The target was cytidine deaminase from Actinomycetes.

Target sequence: MDLYDSELEVIDVAESLAATLGADENHTVAAAVMDTYGRIHTGVNVHHFTGGPCAELVAIGNAAAAGAGPLVTIAAAGDGGRGLLSPCGRCRQVILDLHPDALVAVPRSGAAGPASSPSLLRGDHLGEEEPDRAVAGIPLARPCFGLFRTYRARAAAR

Starting binder sequence: DEARRRRVIEERLERFRELLPLYKSGNPDEEDPFDEDGEISEEERKEMIAAIERVMAKLRELLA

Here is the predicted structure of the unmutated complex.
């Protein structure tokens, strides 16, 4: 299943913004979200031991501040050429609750990144700011990510 | 721009039209990166079908 142009655009925006990061350990992930109007909003994470927001949450907040319609596509990418990152557990729950109709572009297991291992599946690359947040108290329900089960980000050589 | 809005909504609607049969035909995808075991319960499958149908209905309404 190939990605549509609008989905590729969101991914490209997230990766392009992530490429501007790397100088500041507090900002290592970029996210982009698109609403039903085709408007794209972005954010970068805030890494902090008190539980700073993931890039997806910042982008969702920016979209809300701009009066965006319902979101259709969400993507996040890591600095240093890490490519797409899966959302962490906290972001998964927030997306499920606030934008259950959105699809999240995710890498396949074993994509580029520091390890092709479980760390990608747990969102550790988002969660250099997340590891102590066992947001794991939030049940893994399914809706947002269940809708995504057959939809893969076909990261065709981007 | 109204043309861009309609195109984005139509693309999303088409995506869900492509996904819906995969859930209706049983185990839709053994390559799901969020579920490496590839197992989805019958109840989860029914919930996904209902959720997709609800989203498609919302998207159609936005085009109306």

All structures and binding effects described here were computed, not measured.

The first candidate changed R to I at position 5, E to A at 18, F to D at 34 and E to R at 47, with a strongly negative predicted effect. In the starting template, R5 of the first helix had rested against target Y37, while E18 only grazed the target and the other two made no lasting contact. Losing R5 was a plausible cause, but the candidate could not be placed reliably.

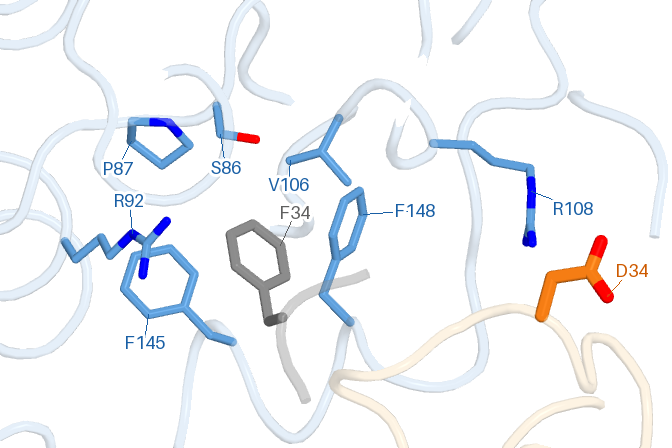
F to D at position 34, overlaid on the template pose near target R92, R108 and F148, with the old side chain gray, the new one orange and target residues blue. Each close-up shows one of several predicted models, with close polar atoms joined by dashes; the text counts only contacts that most of the models share.

Changing L to G at position 19 and F to V at 34 had a negative predicted effect. Neither residue had touched the target consistently, and no dependable complex emerged, so contacts left the result unexplained. Glycine may have destabilized the first helix.

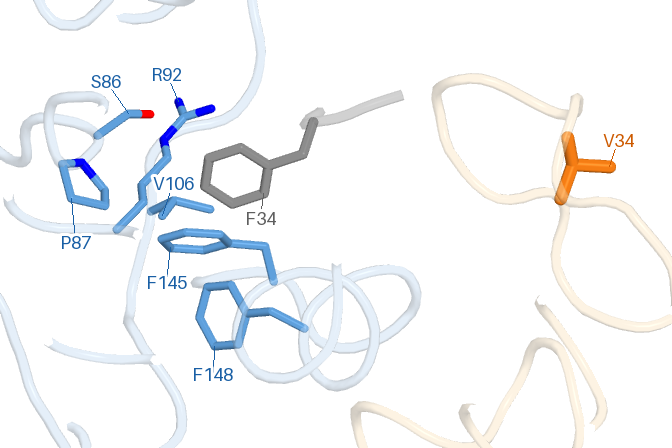
F to V at position 34, overlaid on the template pose near target P87, V106 and F148.

For A to F at position 51, the predicted effect was positive, and this candidate became the template. The alanine, in the second helix, had made no stable contact, whereas the ring lay against target D101, suggesting that its greater reach helped. The binder shifted, separating its R15 from target L103 and bringing its E11 near the like-charged target D5.

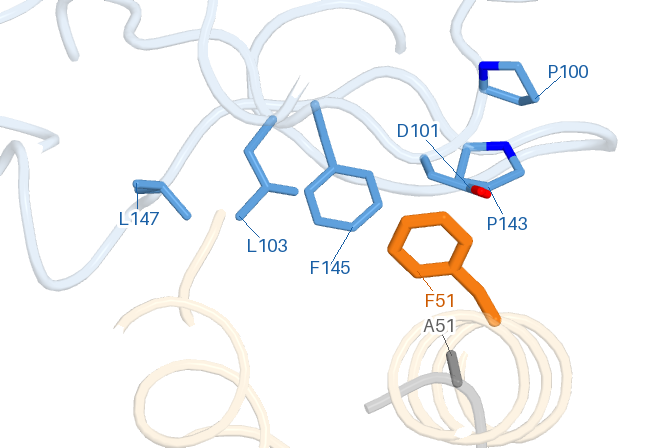
A to F at position 51, with target P100, D101 and L103.

A strongly negative predicted effect followed from R to Y at position 4, E to H at 11, E to D at 31 and P to Q at 33. Binder R4 had formed a salt bridge with target E9, E11 had hydrogen-bonded to target S6, and loop residue P33 had contacted target R108 and F148. Tyrosine could not supply that salt bridge, but without a credible pose no single mutation could be blamed.

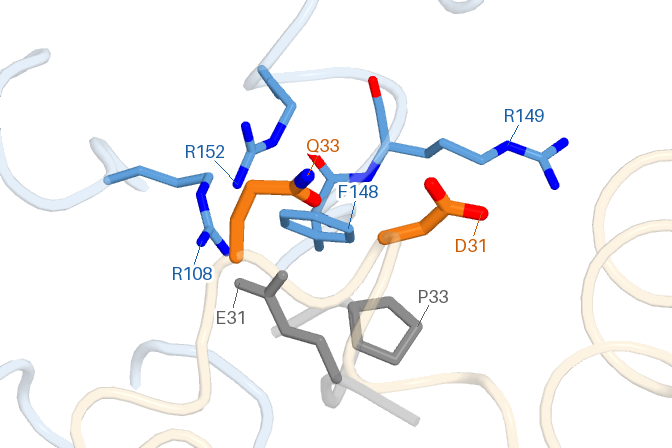
P to Q at position 33 and E to D at 31, overlaid on the template pose near target R108, F148 and R149.

The next candidate combined I to Q at position 9, F to W at 51, V to D at 55 and L to S at 62, and its predicted effect was strongly negative. Binder I9 and L62 had both packed against target T36, which their polar replacements largely abandoned. Binder D55 put a negative charge beside target D101, and R12 lost its salt bridge to target E7 as the pose moved. These costs probably outweighed the new contacts of W51 with target D101 and R149.

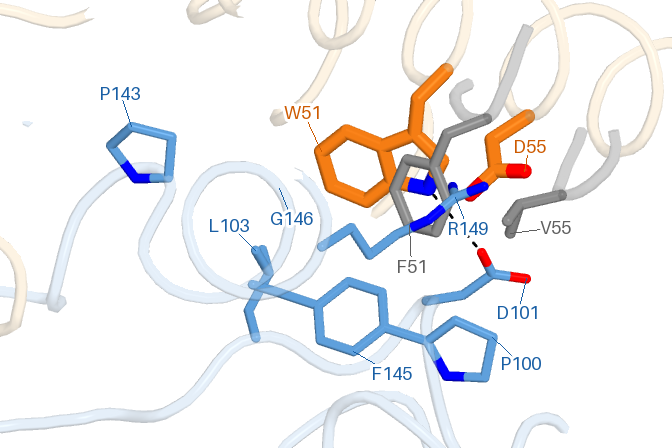
F to W at position 51 and V to D at 55, with target D101 and R149.

On its own, R to L at position 5 produced a strongly negative predicted effect. The arginine had lain against target Y37, and the leucine candidate had no reliable placement. Arginine can pair its flat, charged end with an aromatic ring, an interaction unavailable to leucine or the earlier isoleucine, which may explain both results.

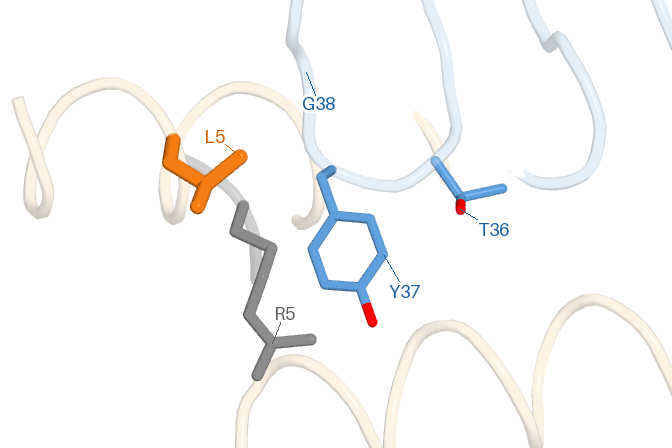
R to L at position 5, with target T36, Y37 and G38.

The predicted effect of R to H at position 12 with E to Q at 31 was positive, and both mutations entered the template. Binder R12 had formed a salt bridge with target E7 and hydrogen bonds with target V72 and T73. Histidine exchanged these for a hydrogen bond to the backbone of target D101, kept the packing against target V72 and L103, and added A102. In the adjusted pose, binder R15 regained target L103 and M48 met target R149. Position 31 made no lasting contact either way, so the compact ring was the likelier contributor, although it was not tested alone.

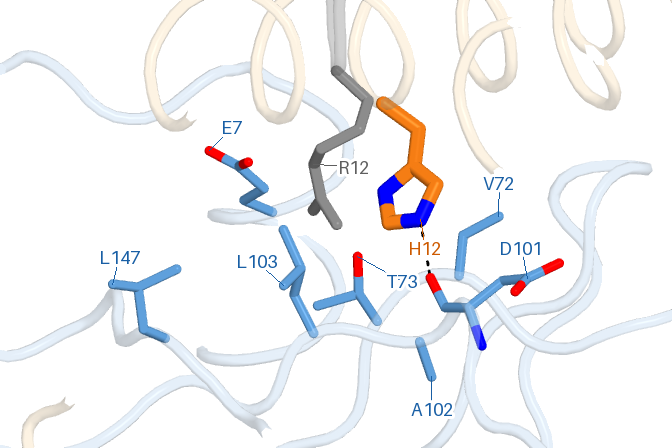
R to H at position 12, with target E7, V72, D101 and L103.

Mutating V to K at position 8, R to H at 15, D to R at 35 and E to H at 36 gave a strongly negative predicted effect. Binder V8 had sat against target M34, T36 and G38, while R15 had spanned target M1, Y4 and L103 and paired with E7. The two loop residues had not engaged the target. No trustworthy pose resulted, but charge at position 8 and shorter reach at 15 were plausible liabilities.

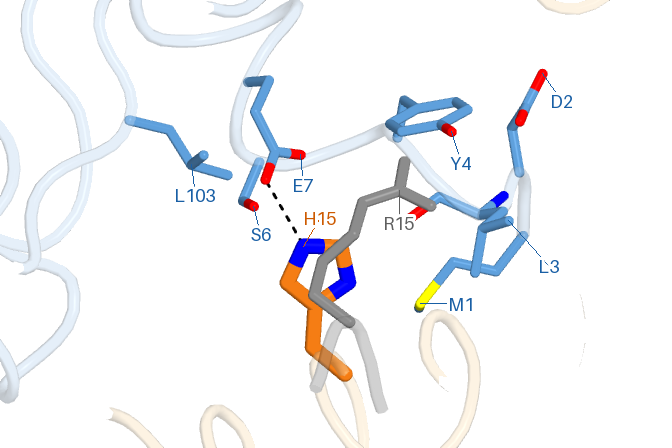
R to H at position 15, with target M1, D2, Y4 and E7.

With P to G at position 33 and M to A at 48, the predicted effect was neutral, and the template was kept. Binder P33 had touched target L140, and M48 target R149. Both contacts disappeared, suggesting that they contributed little.

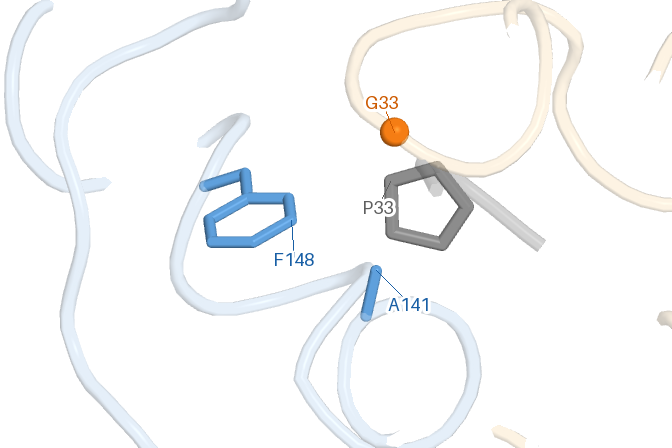
P to G at position 33, with the template overlaid on the new pose near target A141 and F148.

Another candidate carried F to Y at position 16, D to A at 32, D to E at 35 and L to M at 62. Its predicted effect was positive, making it the template. Binder Y16 preserved the ring contact with target L103 and added a hydrogen bond to the backbone of target D101, presumably through its hydroxyl. M62 settled against target T36, which leucine had only brushed, while neither new loop residue held a contact. Either helix mutation could have supplied the gain, but neither was isolated.

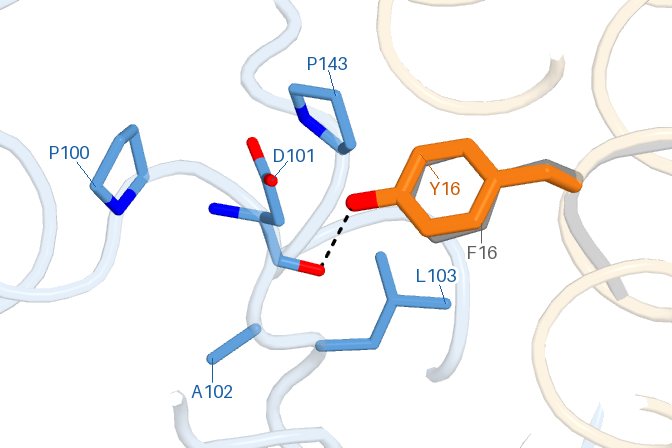
F to Y at position 16, with the template overlaid on the new pose near target D101 and L103.

Replacing L with Y at position 22 and E with D at 36 was neutral in the prediction, so the template stood. Neither position engaged the target steadily before or after.

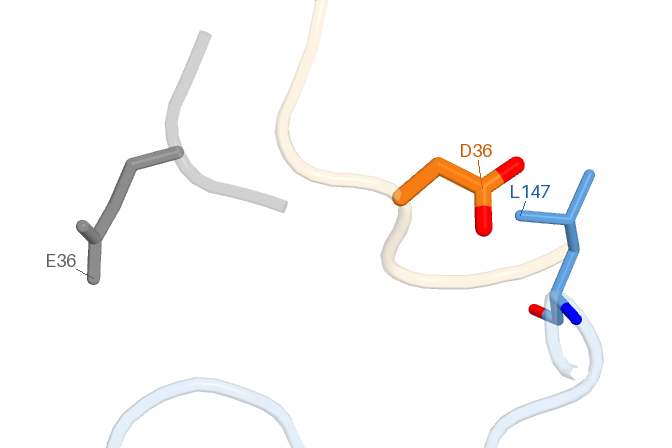
E to D at position 36, with the template overlaid on the new pose near target L147.

E to Q at position 14 had a negligible predicted effect and was not retained. Both side chains leaned on target Y4, a contact that apparently needed no charge.

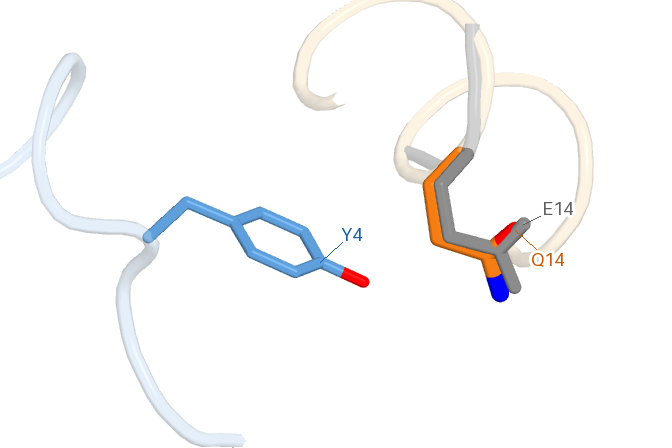
E to Q at position 14, with the template overlaid on the new pose beside target Y4.

For E to Y at position 11 with L to I at 19, the predicted effect was negative. Tyrosine maintained contact with target Y4 but lost the glutamate's hydrogen bonds to the side chain and backbone of target S6. Isoleucine, like leucine, touched target L103. The lost bonds were the likelier cause, apparently outweighing both the removal of a like charge near target D5 and a new salt bridge between binder E36 and target R92.

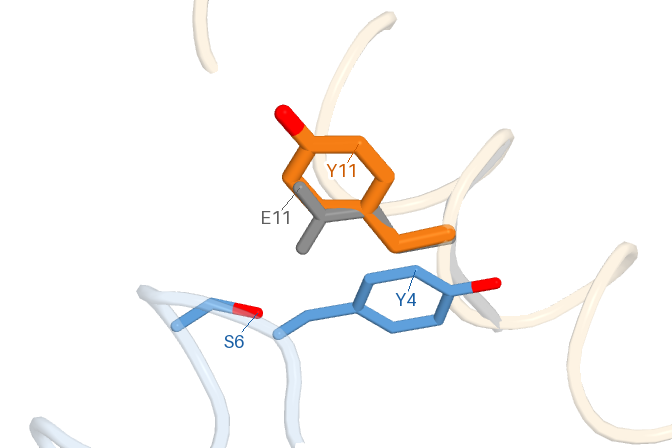
E to Y at position 11, with the template overlaid on the new pose near target Y4 and S6.

Together, E to W at position 14, R to Q at 15, Y to F at 16 and L to F at 19 had a neutral predicted effect, leaving the template unchanged. Binder Q15 preserved the arginine's packing and its bond to the backbone of target D2, and replaced the salt bridge to target E7 with a hydrogen bond. W14 stayed against target Y4, F16 lost the bond to target D101, and F19 added contact with target M1. Gains and losses may have cancelled.

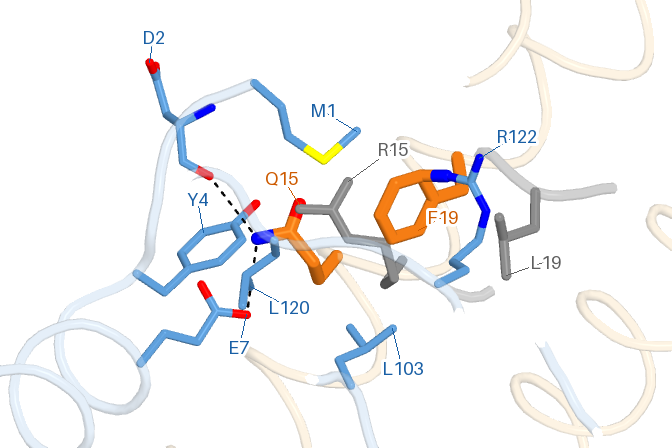
R to Q at position 15 and L to F at 19, with target M1, D2, E7 and L103.

The predicted effect was strongly negative for V to S at position 8, R to K at 15, L to R at 19 and F to M at 51. In the template, V8 had covered target M34 and T36, R15 and L19 had shared target L103, and F51 had met target P100. The candidate could not be positioned with confidence. Polar side chains at nonpolar contacts may have been responsible, consistent with the earlier candidate bearing lysine at position 8.

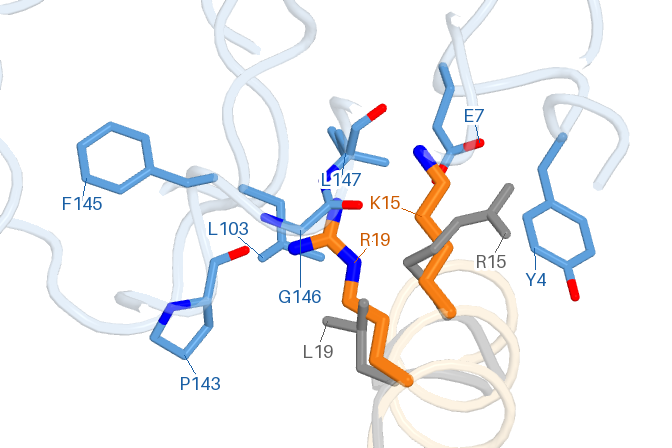
R to K at position 15 and L to R at 19, overlaid on the template pose near target Y4, E7 and L103.

Introducing E to F at position 14 and F to R at 51 had no appreciable predicted effect, and neither was carried forward. Binder F14 still touched target Y4. R51 traded packing against target P100 for a hydrogen bond to its backbone, suggesting that a long polar side chain could also serve there.

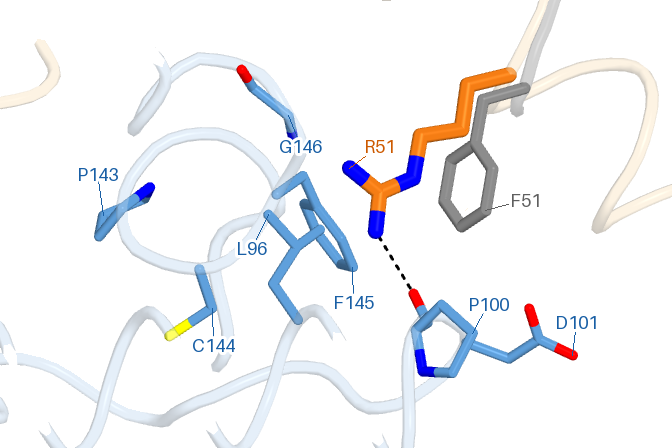
F to R at position 51, with target P100, D101 and P143.

D to Q at position 29 was neutral in its predicted effect and was not adopted. This loop position formed no persistent target contact with either side chain.

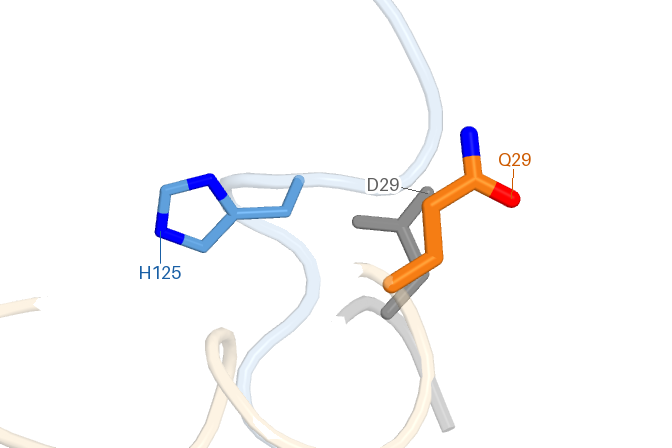
D to Q at position 29, with the template overlaid on the new pose near target H125.

The best design carried H12, Y16, Q31, A32, E35, F51 and M62. It was predicted to be far better than the start, and its interface was modelled with confidence.

Final binder sequence: DEARRRRVIEEHLERYRELLPLYKSGNPDEQAPFEEDGEISEEERKEMIAFIERVMAKLREMLA

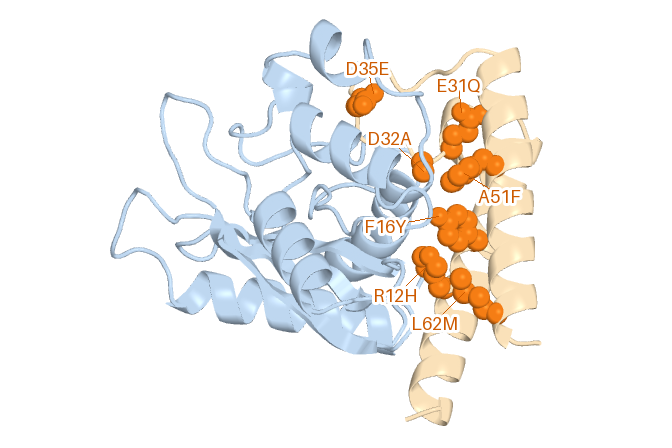
The final complex, with the target pale blue, the binder pale orange and side chains that differ from the start as orange spheres.

Overall, the predictions favored an interface carried by the binder's first helix. Near its beginning, they favored arginine at position 4 for target E9, arginine at 5 for target Y37, and nonpolar residues at 8 and 9 for the target M34 and T36 patch. Further along, they favored glutamate at 11 for target S6, and hydrogen-bonding rings at 12 and 16 to cover target L103 and reach the backbone of D101. Position 15 suited arginine or glutamine facing target E7, and 19 a hydrophobic residue. The second helix added a large side chain at 51 near target P100, valine at 55 and lysine at 58 beside target D101, and methionine at 62 against target T36. Position 14 and several loop positions were tolerant.

The predictions disfavored aliphatic replacements for binder R5, polar residues at 8, 9 and 62, an acid beside target D101, and loss of the hydrogen bonds to target S6. Except at positions 5 and 51, these preferences rested on modelled contacts and combined mutations, and were correspondingly less certain.